# Antibody variants against an Arm DNA-binding domain

The target was an Arm DNA-binding domain-containing protein from Alteromonadales.

Target sequence: MALKAAQIKGLTCPQGQKQKKEYDSNGLYLLIKNTGGQLWRFRYKYGGKHKEMALGKYPSVTLGVAREKAEAARSLLANGIDPMFKRKQQSINRLTRI

Starting antibody Fv, each chain numbered sequentially: VH: EVQLVESGGGLVKPGGSLKLSCAASGFTFSLYSMSWVRQSPEKRLEWVATITAYGSNTYYPDSVKGRFTISRDNAKNTLYLQMSSLRSDDTAIYYCTRGKLGGFTPEYWGQGTILTVSS VL: DIVVTQSPKFMSTSAGDRVSITCKARQDIETDLNWYQQKPGQSPKLLIYRASARHTGVPDRFTGSGSGTDFTLTISSVQSEDVADYFCQQFVDIIRTFGAGTKLELK

The two are predicted to dock like this:
Amino acid sequence: MALKAAQIKGLTCPQGQKQKKEYDSNGLYLLIKNTGGQLWRFRYKYGGKHKEMALGKYPSVTLGVAREKAEAARSLLANGIDPMFKRKQQSINRLTRI
Amino acid sequence: EVQLVESGGGLVKPGGSLKLSCAASGFTFSLYSMSWVRQSPEKRLEWVATITAYGSNTYYPDSVKGRFTISRDNAKNTLYLQMSSLRSDDTAIYYCTRGKLGGFTPEYWGQGTILTVSS
Amino acid sequence: DIVVTQSPKFMSTSAGDRVSITCKARQDIETDLNWYQQKPGQSPKLLIYRASARHTGVPDRFTGSGSGTDFTLTISSVQSEDVADYFCQQFVDIIRTFGAGTKLELK
Repeated sequence: MALKAAQIKGLTCPQGQKQKKEYDSNGLYLLIKNTGGQLWRFRYKYGGKHKEMALGKYPSVTLGVAREKAEAARSLLANGIDPMFKRKQQSINRLTRI
Repeated sequence: EVQLVESGGGLVKPGGSLKLSCAASGFTFSLYSMSWVRQSPEKRLEWVATITAYGSNTYYPDSVKGRFTISRDNAKNTLYLQMSSLRSDDTAIYYCTRGKLGGFTPEYWGQGTILTVSS
Repeated sequence: DIVVTQSPKFMSTSAGDRVSITCKARQDIETDLNWYQQKPGQSPKLLIYRASARHTGVPDRFTGSGSGTDFTLTISSVQSEDVADYFCQQFVDIIRTFGAGTKLELK
């Protein structure tokens, strides 16, 4: 079931668990830690293996932004590109700034 | 120098069909989501279709679902909108838009092509 | 569909005035709201991304603010080239929706 922004504010990690996954759609979920941290993650398959990538912390990365980041990753996957590889290349390009 | 040039608009009778095209240049077409957004004679903006970079997913509002089909040809750098069962309330300027990298937000817009549906 | 409502529909002002345009969402959309500017005879252009981030080349006199359900676009000193229609647009949902627009004119 897709998340709504209002629902996210009420989500908690159950007692006795370290974390809880709250799914939006198509591999996107919010990871809710027992410490109170809330992290967007995207689960995908590449080269026959299950992989995950972090998309940032809630609330600085909002629901709509997380959905857009997941769609960008899906677009790279459709092109045969591992989204984690593209992220590393972008980080390298920033470090080689004039 | 992102350029988006729409074509294929015209006058069509109700129930008719028409296919719009958008020629893209100045960027790596295959990396970006693309959308069609229309603007009515009353200046209302309505998103009508989005396609992901390789066309793996398409999205439509209920107002056009089942009647409109967005597609793309990445080898030709061209976006398409196939429209059928046209109605008078489909009369609008149709804009080709490129999504912001990493998302779907329309960042660049073409000049638009005009569709008029009238008897 | 998530409805966003703009006010006012029309605004007539003088050069140098400060003006504000509001956009209200029917539900919490956090900061997932964009603003577009459409000058006469032109296509829309992205003005503000994610409630407050100016798009490339947008002058400092344009300021976006707000979160949750209430959003404001402010022009701190209106200039003649700011005569345009302004639209807000939510993107919390895959089904994007636009406000009805605000027409800004100079006296």

All structures and binding outcomes here were predicted by computation, and none was measured.

## Light-chain E30D

The predicted effect of light-chain E30D, in CDR-L1, was positive. The glutamate had touched target A5, Y58 and T62 and hydrogen-bonded to Y58 and the L63 backbone. Aspartate kept only the Y58 bond and the T62 contact. Perhaps the shorter acid fitted with less strain, although the contacts alone did not explain the gain. This variant became the parent.

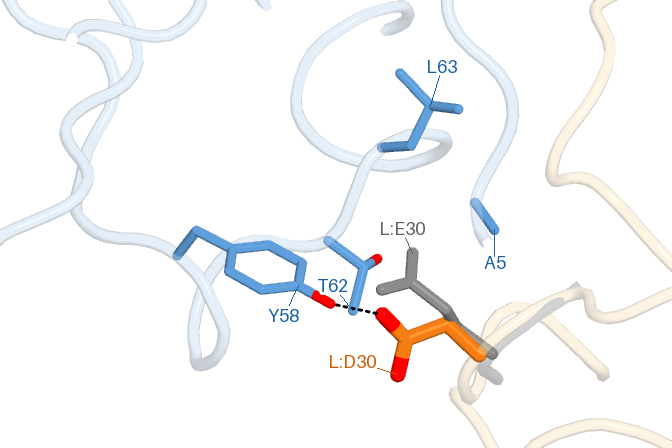
Light-chain E30D beside target A5, Y58, T62 and L63, with the old side chain gray, the new one orange and target residues blue. Here and below, any dashes link polar atoms that lie close in one sampled model; the discussion ignores those that don't recur across predictions.

## Light-chain D32K

With light-chain D32K, also in CDR-L1, the modelled interaction became much weaker. The aspartate had hydrogen-bonded to target T62 and the backbone of G64, at the start of a helix, where exposed amides typically welcome a negative charge. Lysine offered a long, positive side chain instead, and the complex could not be modelled reliably.

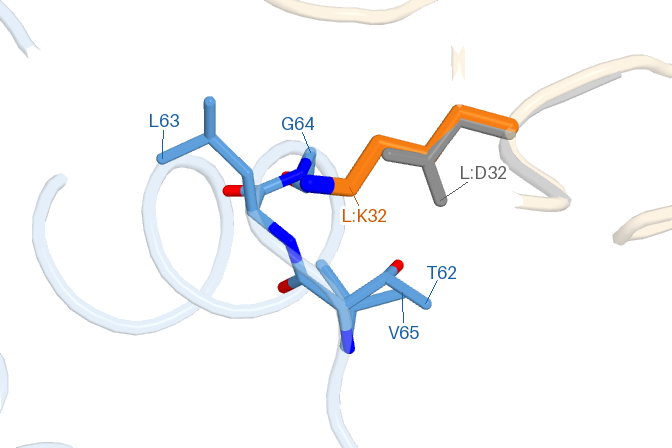
Light-chain D32K laid onto the parent's pose, near target T62 to V65.

## Light-chain D32N

Light-chain D32N had a strongly negative predicted effect. Asparagine is close to aspartate in shape and can still hydrogen-bond, yet no trustworthy pose emerged. That suggested the bonds to target T62 and G64 depended on the charged carboxylate itself.

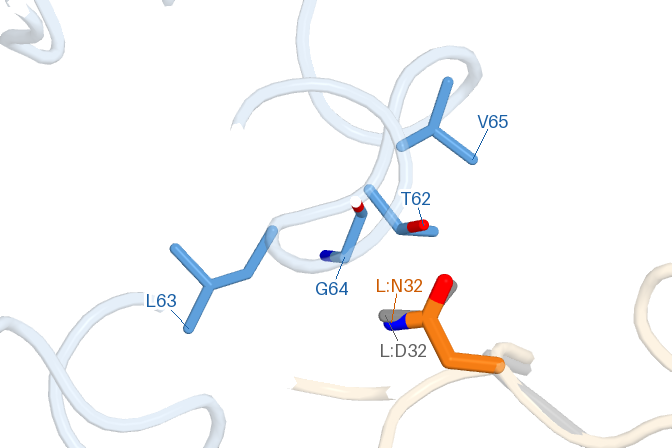
Light-chain D32N overlaid on the parent's pose, beside target T62 to V65.

## Light-chain D32A

Light-chain D32A also weakened the modelled interaction greatly. A methyl group cannot accept hydrogen bonds from target T62 or G64, and the binding mode was again uncertain. Excess bulk could hardly be blamed, so the missing acid was the likelier cause. The parent kept D32.

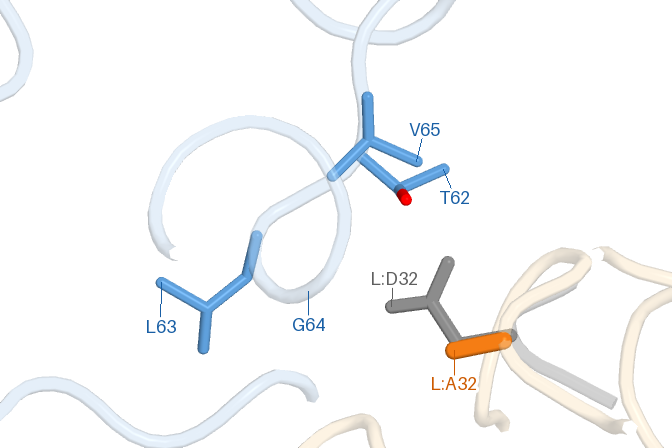
Light-chain D32A with target T62, L63, G64 and V65.

## Light-chain R96W

For light-chain R96W, in CDR-L3, the predicted effect was large and negative. Arginine had formed a salt bridge with target E68, which the neutral tryptophan only grazed. Light-chain D32 gained packing against target T62, but that apparently could not replace the charge pair.

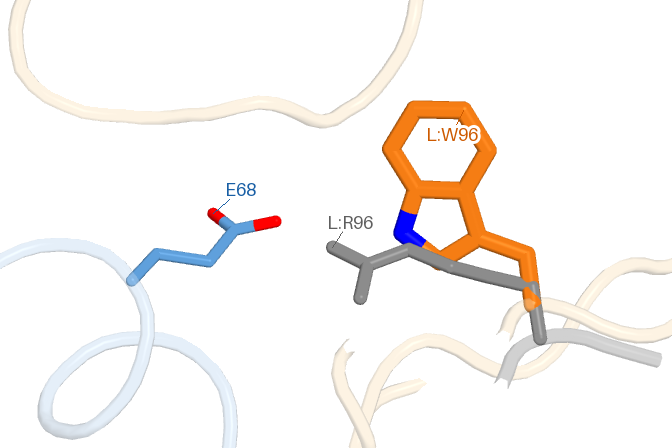
Light-chain R96W near target E68.

## Light-chain D28R

Light-chain D28R, in CDR-L1, left the modelled interaction essentially unchanged. Both side chains rested against target A6, but the swap turned a salt bridge with target K9 into a close approach of positive charges. That this was tolerated suggested the bridge contributed little. The parent retained D28.

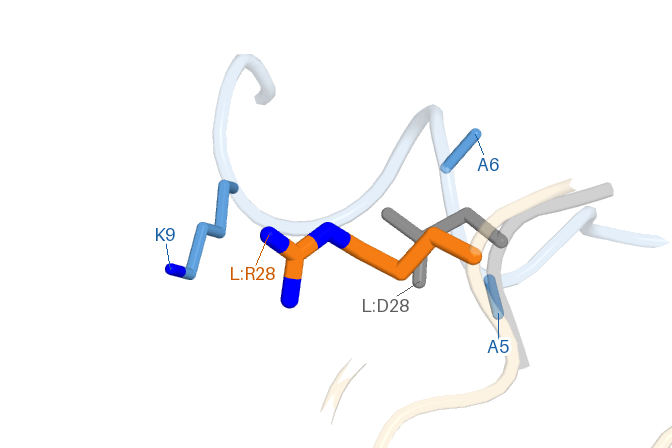
Light-chain D28R alongside target A5, A6 and K9.

## Heavy-chain Y54I and L101F

Together, heavy-chain Y54I and L101F strengthened the modelled interaction. In CDR-H2, tyrosine had lain against target L76 and N79, whereas isoleucine met A78. In CDR-H3, leucine had made no persistent contact, while phenylalanine reached target A72 and L76. Light-chain D30 also gained a salt bridge to target K9. Better hydrophobic packing along the helix was a plausible explanation, though neither swap was tested alone. Both were carried forward.

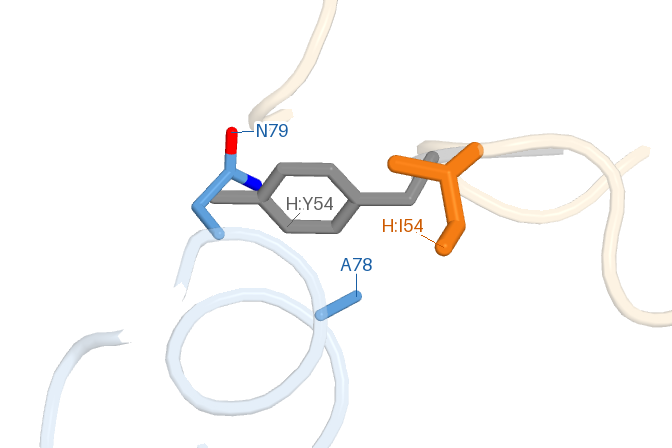
Heavy-chain Y54I by target A78 and N79, with the old binder laid onto the new pose.

## Light-chain R50F

The modelled interaction was far weaker after light-chain R50F, in CDR-L2. Phenylalanine touched target V65, as arginine had, but heavy-chain F101 lost target L76 and light-chain D30 lost its bridge to target K9. Arginine's polar tip, bonded to the target S60 backbone in the starting design, may have helped to position the antibody.

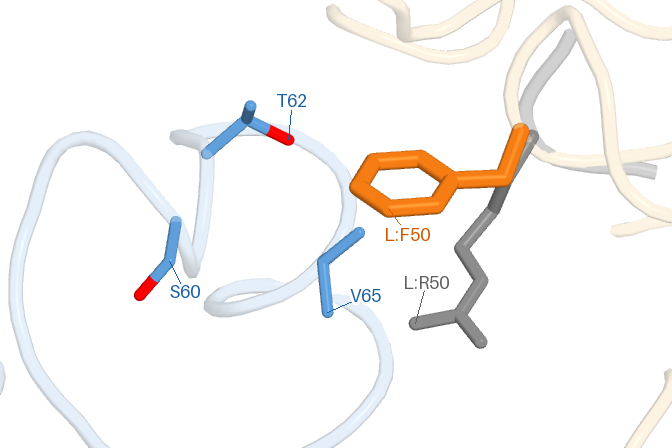
Light-chain R50F with target S60, T62 and V65.

## Light-chain D32Y and F91Y

Pairing light-chain D32Y with F91Y had a sharply negative predicted effect. In the parent, D32 had bonded to target T62 and G64, and F91 of CDR-L3 had covered target G64, V65 and E68. The variant gave no dependable pose. Given the earlier swaps, losing D32 could have been enough, so the effect of F91Y remained unknown.

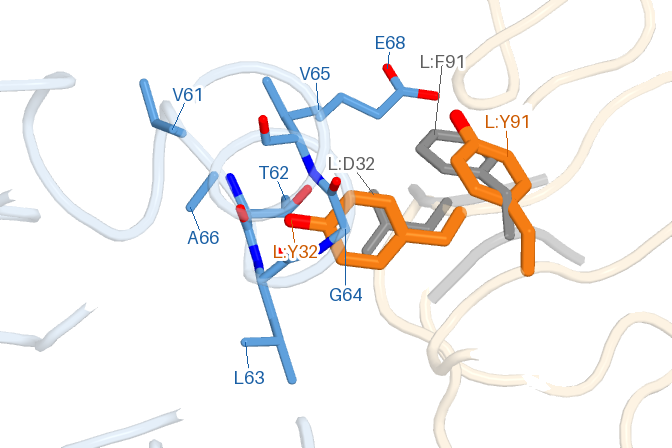
Light-chain D32Y and F91Y laid onto the parent's pose, near target T62, G64, V65 and E68.

## Heavy-chain L31M and G102P

Heavy-chain L31M with G102P made the modelled interaction much weaker. L31 of CDR-H1 had leaned on target N79, and G102 of CDR-H3 had skimmed target E68, K69, E71 and A72. The variant could not be placed with confidence. Proline may have distorted a loop that needed glycine's flexibility, but the swaps were not separated.

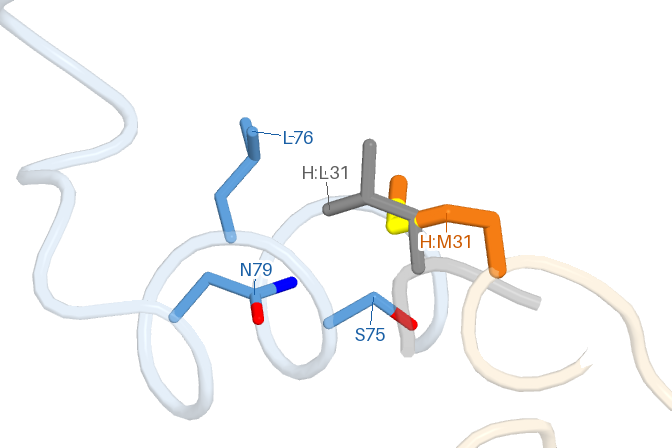
Heavy-chain L31M near target S75, L76 and N79.

## Heavy-chain S30H

Heavy-chain S30H, in CDR-H1, had a positive predicted effect. Serine had bonded to target N79 through both backbone and side chain, and histidine kept only the backbone bond. Elsewhere, the heavy-chain F104 backbone gained a hydrogen bond to target E68, while heavy-chain F101 lost target L76. The benefit may therefore have come indirectly, from a shift in CDR-H3. This variant became the parent.

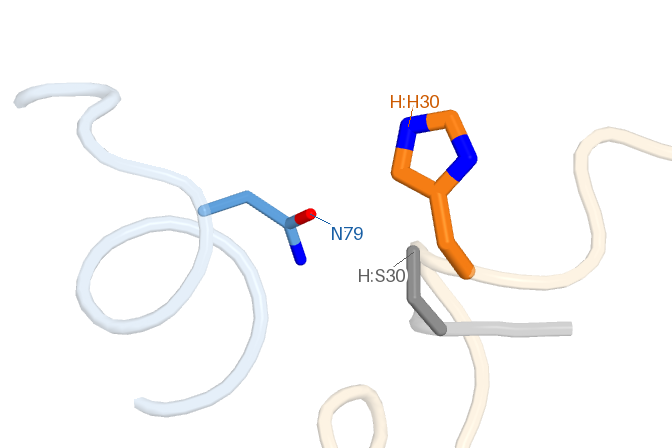
Heavy-chain S30H beside target N79.

## Light-chain V92T

The predicted effect of light-chain V92T, in CDR-L3, was negative. Threonine preserved valine's contact with target L63 and its backbone bond to target R67, although the bond from heavy-chain F104 to target E68 disappeared. Replacing a methyl with a hydroxyl probably suited the nonpolar L63 less well.

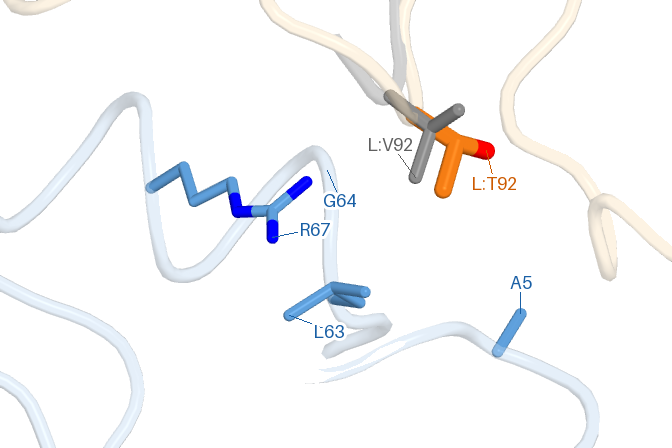
Light-chain V92T among target A5, L63, G64 and R67.

## Light-chain A51E

Light-chain A51E, in CDR-L2, weakened the modelled interaction. Neither residue made lasting contact with the target, but light-chain D30 lost its bridge to target K9. The added charge might have disturbed the already acidic CDR-L1 nearby.

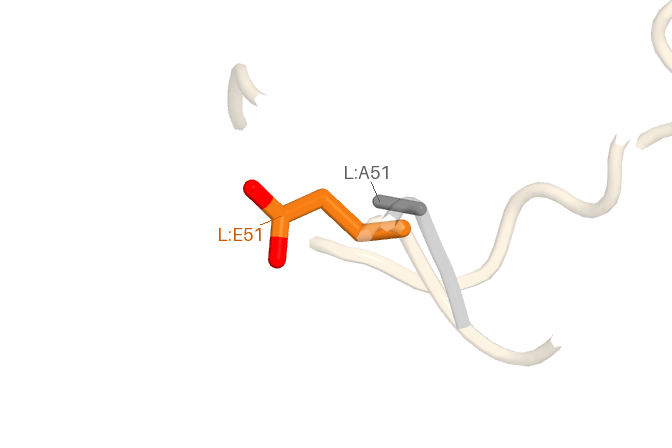
Light-chain A51E, with no target residue close enough to draw.

## Light-chain S52R

At the next position, light-chain S52R had a negative predicted effect. Like serine, arginine stayed clear of the target. Light-chain D28 gained contact with target A6, and heavy-chain F104 lost its bond to target E68, but these remote changes offered no clear explanation.

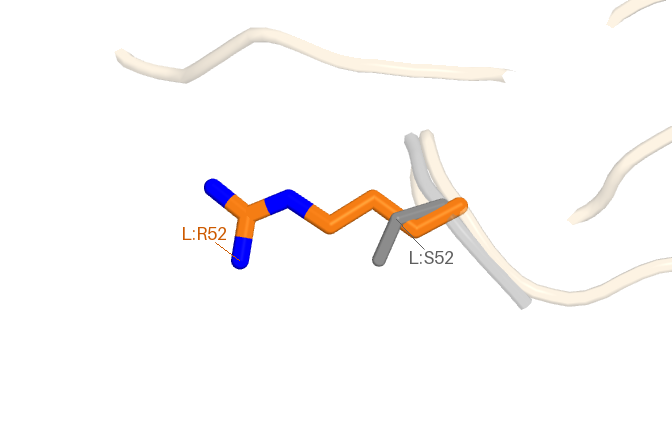
Light-chain S52R, too far from the target for any of its residues to be drawn.

## Heavy-chain L31F

Heavy-chain L31F made no appreciable difference to the modelled interaction. The larger ring kept leucine's contact with target N79 and extended to I81, while the bond from heavy-chain F104 to target E68 was lost. These changes may have offset each other, and L31 stayed.

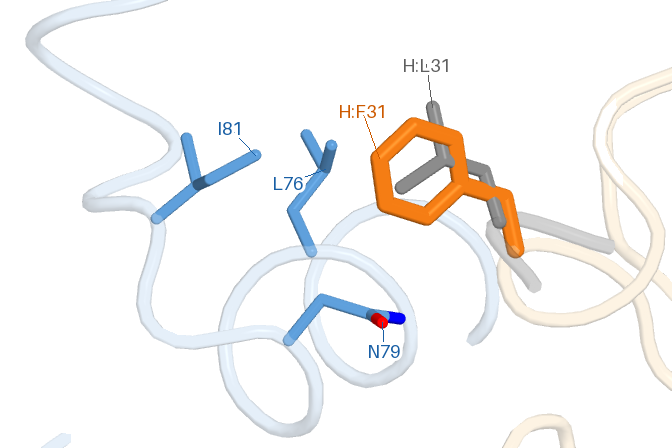
Heavy-chain L31F with target L76, N79 and I81.

## Heavy-chain K100H

The predicted effect of heavy-chain K100H, in CDR-H3, was neutral. Lysine had only brushed target E68, and histidine hydrogen-bonded to it, but heavy-chain F104 and T105 lost their bonds to that glutamate. Heavy-chain F101 gained target S75 and L76, heavy-chain A53 lost S75, and light-chain D28 gained target A6. This looked like an even exchange, and the parent stood.

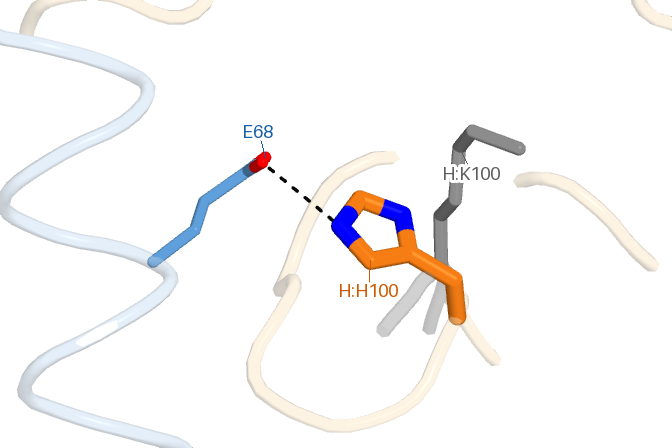
Heavy-chain K100H next to target E68.

## Light-chain A53P and I95P

With light-chain A53P and I95P, in CDR-L2 and CDR-L3 respectively, the modelled interaction got weaker. Neither position held a steady target contact before or after, but heavy-chain F104 lost its bond to target E68. Either proline could have altered its loop's shape.

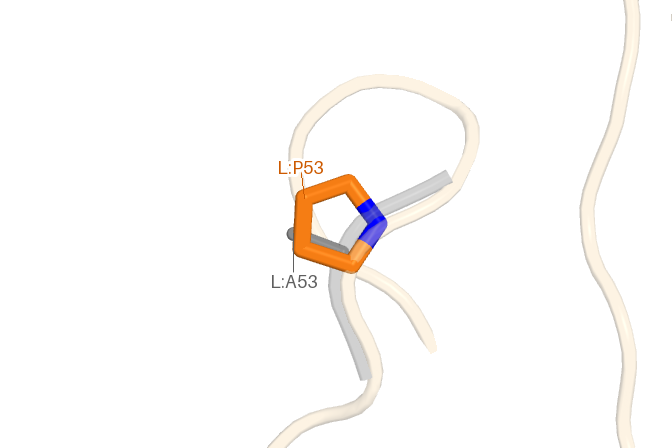
Light-chain A53P, with no target residue near enough to show.

## The final design and what the target wants

The best design carried light-chain E30D and heavy-chain S30H, Y54I and L101F. Its predicted interaction was far stronger than that of the starting antibody, with moderate confidence in the interface.

Final sequence: VH: EVQLVESGGGLVKPGGSLKLSCAASGFTFHLYSMSWVRQSPEKRLEWVATITAIGSNTYYPDSVKGRFTISRDNAKNTLYLQMSSLRSDDTAIYYCTRGKFGGFTPEYWGQGTILTVSS VL: DIVVTQSPKFMSTSAGDRVSITCKARQDIDTDLNWYQQKPGQSPKLLIYRASARHTGVPDRFTGSGSGTDFTLTISSVQSEDVADYFCQQFVDIIRTFGAGTKLELK

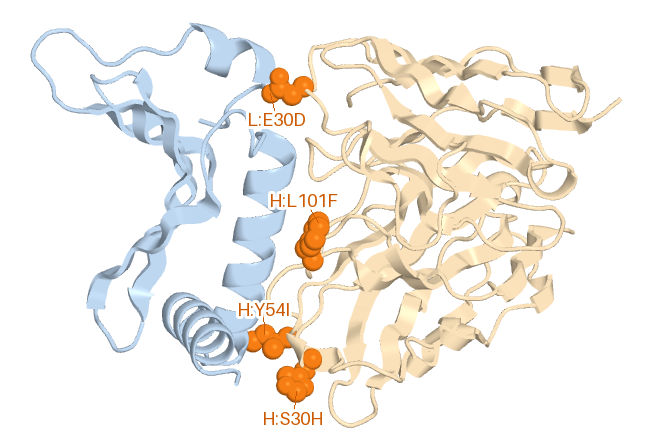
The final complex, with the target pale blue, the binder pale orange and side chains that differ from the start as orange spheres.

Above all, the predictions favored aspartate at light-chain 32, facing target T62 and the G64 backbone, and arginine at light-chain 96, paired with target E68. They also preferred arginine to phenylalanine at light-chain 50, near target S60 and V65, the shorter acid at light-chain 30, and nonpolar valine at light-chain 92 against target L63. Light-chain F91 covered target G64, V65 and E68, though it was never varied alone.

On the heavy chain, the models favored the hydrophobic pair I54 and F101, with I54 against target A78, although F101 had no steady contact in the final model. Histidine was preferred at heavy-chain 30, whose backbone bonded to target N79. Light-chain 28 and heavy-chain 31 and 100 tolerated the single swaps tried.

The predictions argued against removing the charges at light-chain 32, 50 and 96, adding charges at light-chain 51 or 52, and, less certainly, introducing prolines into the loops. Extra contacts alone did not reliably strengthen the modelled interaction.